# Antibody Fv variants against a bacterial DUF5678 domain-containing protein

Target, a DUF5678 domain-containing protein: MEEISKEKLSLKEFEKKPDGSWVCVQNADLMTKSGKVIRVLPGTVFRKGCPLWGCEVAEALDEVSAVQ

Starting Fv, with heavy (HC) and light (LC) chains each numbered sequentially: VH: EVQLVQSGAEVKKPGSSVKVSCKASGGTSNNYLYSWVRQAPGQGLEWMGVILQSRQTTNYAQKFQGRVTITADESTSTAYMELSSLRSEDTAVYYCARINILADEGPSWGQGTLVTVSS VL: NFMLTQPHSVSESPGKTVTISCTRSSGGDFQGNVQWYQQRPGSAPTTVIYEASNRPSGVPDRFSGSIDSSSNSASLTISGLKTEDEADYYCQSNDNELRARVFGGGTKLTVL

Every structure and binding outcome described here comes from computational prediction, not from measurement.

## The light-chain loops and CDR-H2

The first mutant is LC D29G/E51W/R99T. In the starting design, the initial baseline, LC Asp29 grazes target Leu52, and LC Glu51 forms salt bridges with target Lys17 and Arg47. LC Arg99 lies against target Asn27, Arg39 and Leu41, pairs with target Asp29 and hydrogen-bonds to the nearby backbone. Predicted affinity is far lower, and no reliable pose emerges. Lost charge pairs are a plausible cause, though the changes cannot be separated.

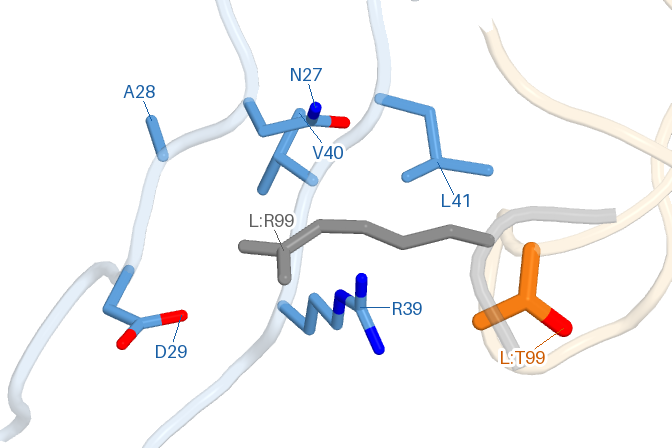
LC R99T, with the old side chain in gray, the new in orange, and target residues including Asn27, Asp29 and Arg39 in blue. In every panel, a dashed line is a polar contact in that particular model; a bond that most other predictions lack is treated as absent in the text.

HC N59Y replaces an asparagine that hydrogen-bonds to target Asn27. This mutant underperforms in silico. The tyrosine keeps that bond and rests against target Asn27 and Pro42, while HC Arg55 leaves target Val25 and bonds to Gln26. The ring may crowd its neighbours, but the contacts offer no clear explanation.

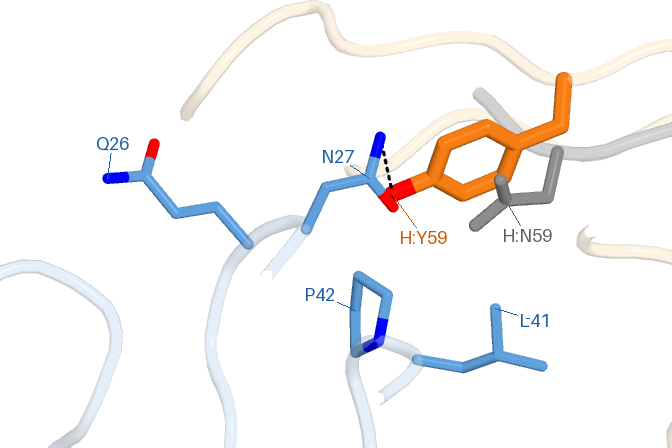
HC N59Y beside target Gln26, Asn27, Leu41 and Pro42.

LC G28A/N96H alters a glycine that skims target Trp53 and an asparagine loosely touching target Arg39, Leu41, Thr44 and Leu52. Predicted affinity is about the same, so the baseline stays. Both new residues meet target Trp53, and LC His96 also contacts target Leu41 and Thr44 and bonds to the Arg39 backbone, all without evident benefit.

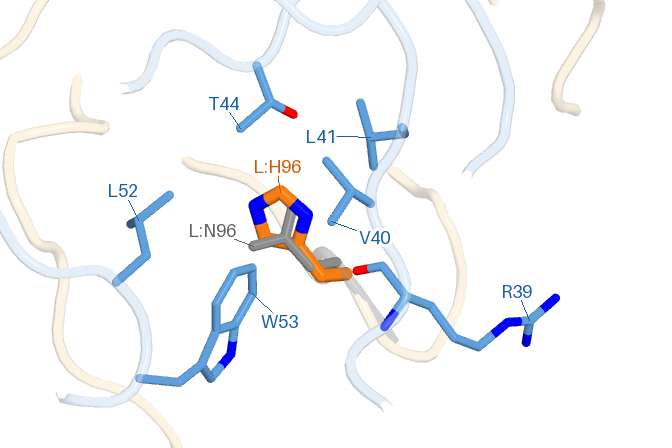
LC N96H with target Arg39, Leu41, Thr44 and Trp53.

LC G27I changes another glycine at the fringe of target Trp53. The mutant is roughly level with the baseline in silico and is not kept. Isoleucine makes the same marginal contact, suggesting that this position lies mostly outside the interface.

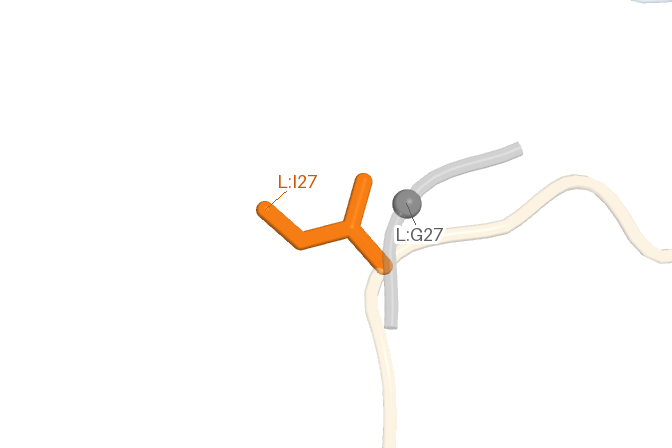
LC G27I, with no target residue close enough to be drawn.

HC N59D comes together with LC E97R/R99Y. Beforehand, HC Asn59 bonds to target Asn27, LC Glu97 bonds through its backbone to target Arg39, and LC Arg99 pairs with target Asp29 while sitting near the positive Arg39. The mutant outperforms by a wide margin in silico and becomes the baseline.

LC Tyr99 preserves the packing against target Asn27, Arg39 and Leu41 and hydrogen-bonds to target Asp29. LC Arg97 keeps the backbone bond and reaches target Trp53, whereas HC Asp59 loses its hydrogen bond. Relief of the repulsion at target Arg39 may contribute, although no change is tested alone.

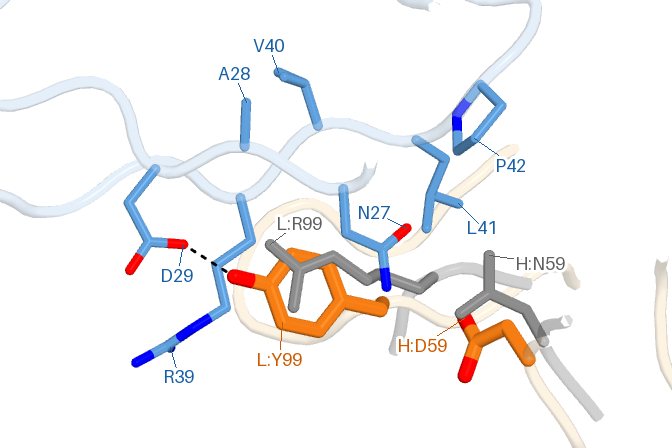
LC R99Y and HC N59D near target Asn27, Asp29, Arg39 and Leu41.

## LC position 31 and the CDR-L3 loop

In HC L33W with LC Q31W/N96Y, three positions turn aromatic. HC Leu33 touches target Pro42, LC Gln31 touches target Leu52, and LC Asn96 contacts target Trp53 and bonds to the Arg39 backbone. Predicted affinity is much lower. HC Trp33 spreads over target Val23, Val25, Pro42 and Gly43, LC Trp31 meets target Ile38 and Trp53, and LC Tyr96 loses the side-chain bond to target Arg39. The rings may be too bulky together.

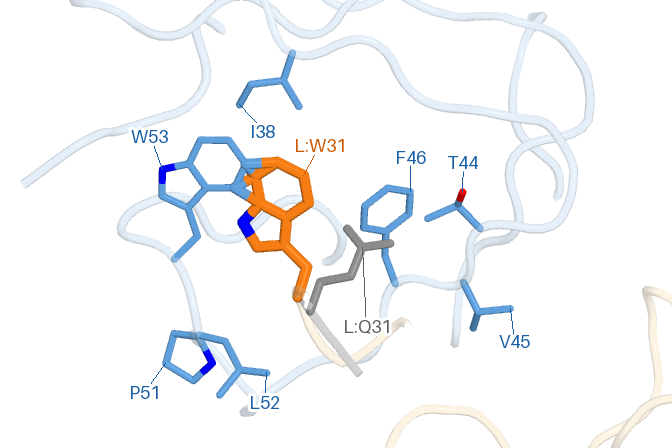
LC Q31W among target Ile38, Leu52 and Trp53.

LC Q31G removes the side chain that leans on target Leu52. Predicted affinity is higher, and the change joins the baseline. The glycine only brushes target Val45, Cys50, Pro51 and Leu52, so the benefit probably comes from reduced crowding or a freer backbone.

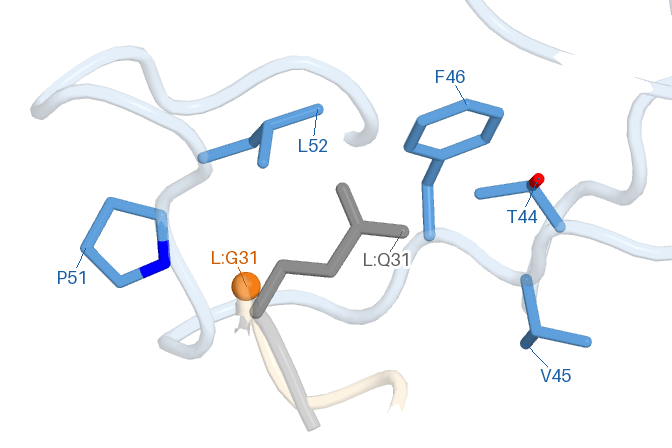
LC Q31G beside target Val45, Pro51 and Leu52.

LC R97E reverses the charge of a residue that contacts target Trp53 and bonds through its backbone to target Arg39. Little changes in silico, and the baseline retains arginine. Glutamate makes both interactions, so charge appears unimportant here. This also suggests that LC E97R contributes little to the earlier three-change gain.

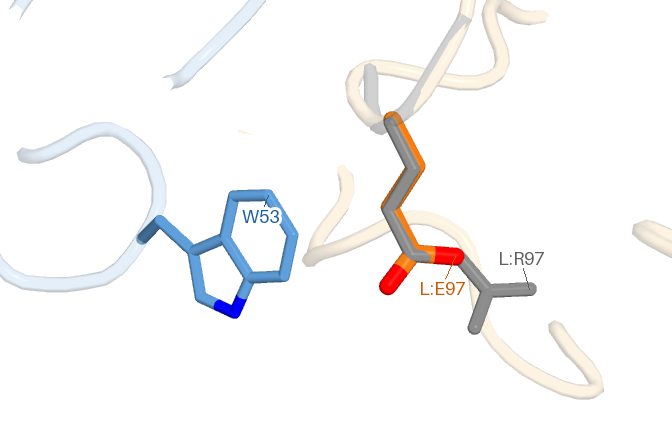
LC R97E next to target Trp53.

## CDR-H3 and its light-chain neighbours

HC I101F is paired with LC E51R. The isoleucine sits on target Val23 and Val25, while the glutamate touches target Val45 and forms a salt bridge with Arg47. The pair underperforms severely in silico and cannot be placed on the target with confidence. An arginine facing target Arg47 would probably be repelled, though the larger phenylalanine could also be responsible.

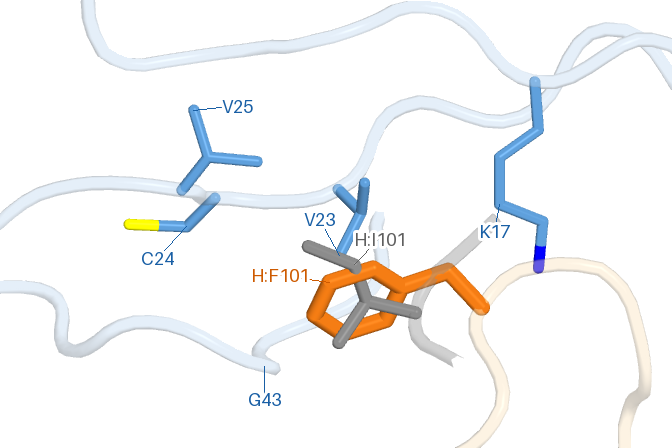
HC I101F with target Lys17, Val23 and Val25.

The next mutant combines HC A103R with LC D29N/Y99L. HC Ala103 bonds through its backbone to target Lys17. LC Asp29 contacts target Leu52 and Trp53 and bonds to the latter's backbone, while LC Tyr99 bonds to target Asp29 amid Asn27, Arg39 and Leu41. Predicted affinity falls far below the baseline's. HC Arg103 and LC Asn29 keep their hydrogen bonds, but the latter loses its packing, and LC Leu99 lets go of target Asn27 and Asp29. Leucine's lack of a polar tip may be part of the cost.

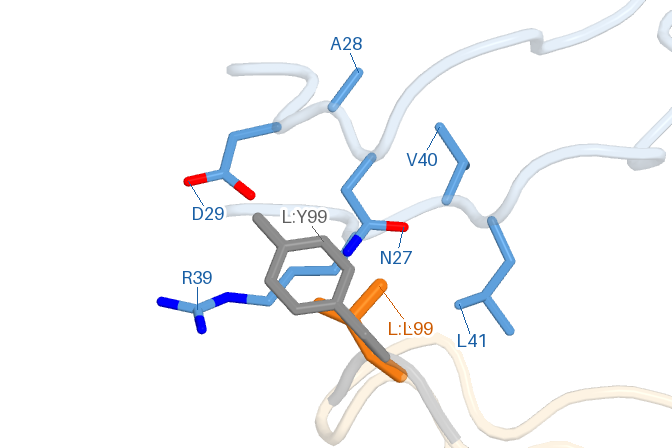
LC Y99L among target Asn27, Asp29, Arg39 and Leu41.

HC L102M with LC G31W/R97Y changes a leucine that skims target Glu15, Lys17, Pro18 and Val23, the glycine near target Pro51, and the arginine touching target Arg39 and Trp53. In silico, the combination underperforms. HC Met102 contacts target Lys17, LC Trp31 reaches target Phe46, and LC Tyr97 keeps the arginine's interactions. Renewed bulk at LC position 31 is a reasonable suspect, given glycine's advantage over glutamine.

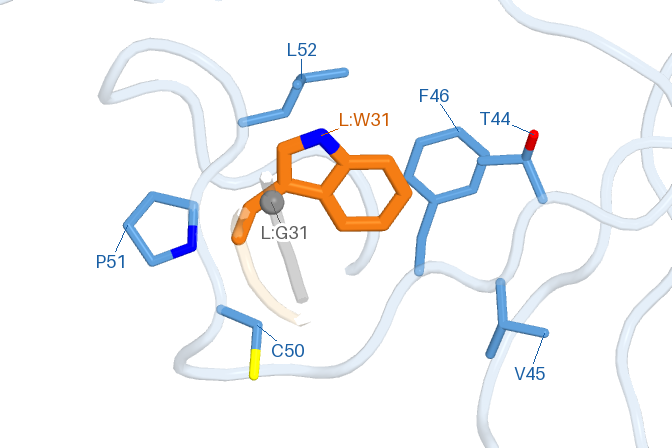
LC G31W beside target Val45, Phe46, Pro51 and Leu52.

## CDR-L1 and CDR-L3 around target Trp53

LC D29F/Y99E replaces the aspartate bonded to the target Trp53 backbone and the tyrosine bonded to target Asp29. Predicted affinity is sharply lower, with no dependable pose to inspect. Glutamate would bring a negative charge toward target Asp29, and a phenylalanine side chain cannot supply the aspartate's hydrogen bond. Either could matter.

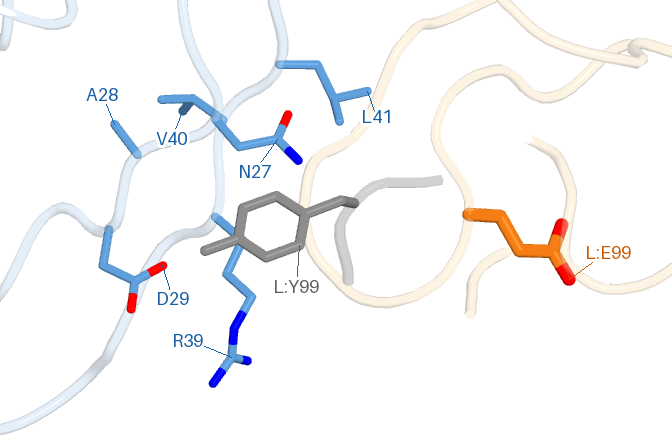
LC Y99E laid onto the baseline's pose, near target Asn27, Asp29 and Arg39.

LC D29W/R97M changes that same aspartate, along with the arginine that contacts target Arg39 and Trp53. It underperforms the baseline in silico. LC Trp29 only grazes target Leu52, and LC Met97 scarcely reaches target Arg39. Both positions lose their hydrogen bonds and their hold on target Trp53, which probably accounts for the decline.

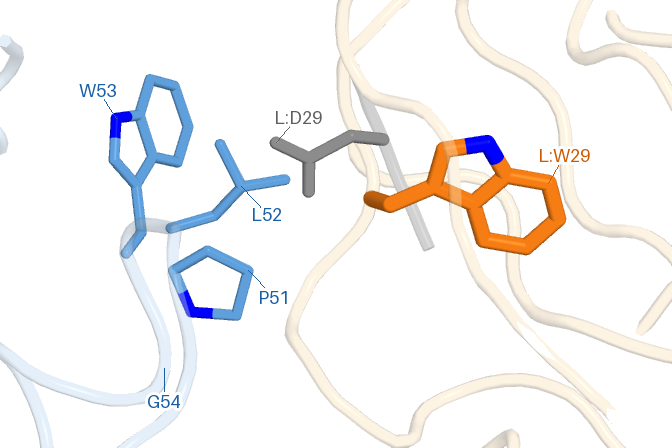
LC D29W with target Pro51, Leu52, Trp53 and Gly54.

In LC G28A/F30L, the original residues lightly touch target Trp53 and Leu52, respectively. The result is lower predicted affinity. LC Ala28 settles against target Trp53, LC Leu30 has no lasting target contact, and LC Asp29 loses its bond to the target backbone. Because G28A is tolerated alongside N96H, the phenylalanine may help shape the loop, though that comparison involves a different baseline.

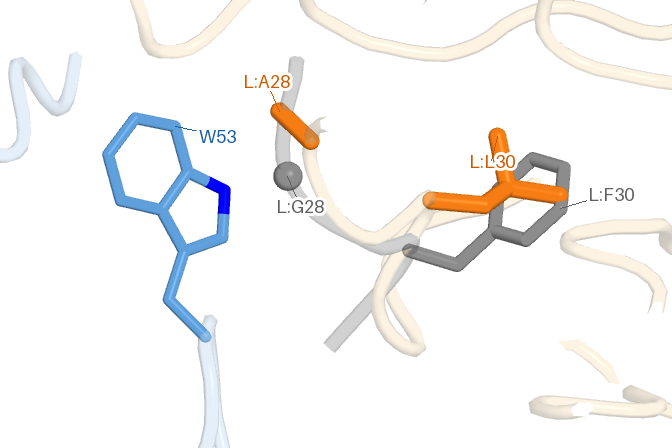
LC G28A/F30L near target Trp53.

## The surface around target Leu41 and Val45

LC N96S/Y99H/R101G changes the asparagine bonded to the target Arg39 backbone, the tyrosine bonded to target Asp29, and an arginine that touches target Leu41 and bonds to the Pro42 backbone. This mutant underperforms heavily in silico. LC Ser96 trades its side-chain bond to target Arg39 for one to Trp53. LC His99 still bonds to target Asp29 but leaves Leu41, which LC Gly101 hardly reaches. Uncovering that leucine and losing bonds to the target backbone may together explain the drop.

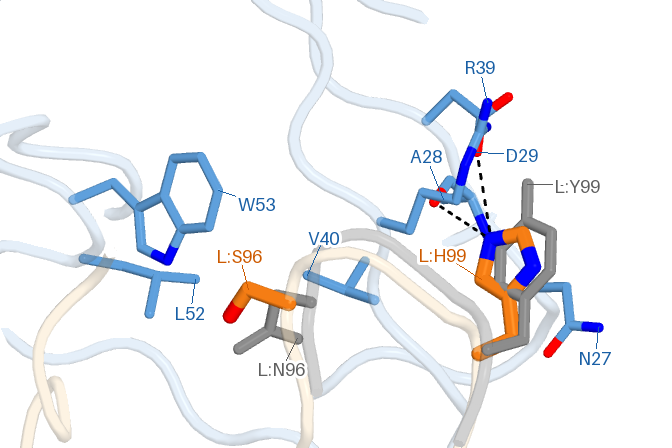
LC N96S/Y99H with target Asn27, Asp29, Arg39 and Trp53.

HC D59N with LC G32V changes an aspartate that brushes target Asn27 and Leu41 and a glycine with no persistent target contact. Predicted affinity is higher, and both changes enter the baseline. HC Asn59 regains its bond to target Asn27 and touches Leu41. LC Val32 nestles against target Val45, Arg47 and Cys50, while neighbouring LC Asn33 gains contact with target Thr44 and Val45. The restored bond, the new nonpolar packing or both may be responsible.

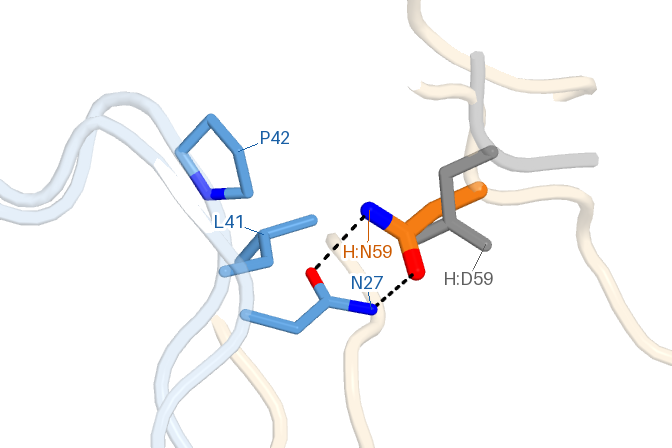
HC D59N beside target Asn27, Leu41 and Pro42.

## The interface as a whole

This last mutant is the best overall, with far higher predicted affinity than the start and a confidently modelled interface. It carries LC Q31G/G32V/E97R/R99Y, and its HC is back to the starting sequence.

Final design: VH: EVQLVQSGAEVKKPGSSVKVSCKASGGTSNNYLYSWVRQAPGQGLEWMGVILQSRQTTNYAQKFQGRVTITADESTSTAYMELSSLRSEDTAVYYCARINILADEGPSWGQGTLVTVSS VL: NFMLTQPHSVSESPGKTVTISCTRSSGGDFGVNVQWYQQRPGSAPTTVIYEASNRPSGVPDRFSGSIDSSSNSASLTISGLKTEDEADYYCQSNDNRLYARVFGGGTKLTVL

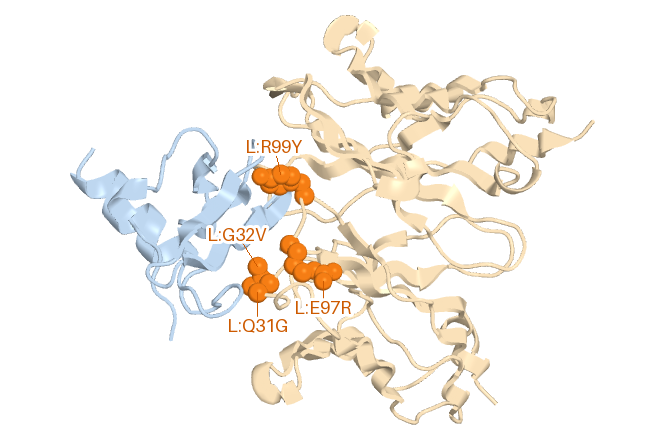
The final complex, with the target in pale blue, the binder in pale orange and side chains that differ from the start as orange spheres.

The predictions favor tyrosine at LC 99, where it can lie along target Arg39 without repulsion and bond to target Asp29. They also favor LC Glu51 opposite target Lys17 and Arg47, LC Asn96 at the target Arg39 backbone, and retention of LC Arg101. In CDR-L1, the preferred pattern is Asp29 for the target Trp53 backbone, followed by Phe30, glycine at 31 and a compact nonpolar valine at 32. On the HC, Leu33, Leu52 and Ile101 cover target Val23, Val25 and Pro42, while position 59 does better with asparagine than with tyrosine. Apart from the single-change comparisons at LC 31 and HC 59, these preferences rest on combined changes and modelled contacts.

LC 27 accepts isoleucine, and LC 97 accepts either charge. The predictions argue against large rings at LC 29 and 31, loss of the acid at LC 51, and a negative or short side chain at LC 99. Extra contact alone is a poor guide, since several mutants reach new target residues and still underperform in silico.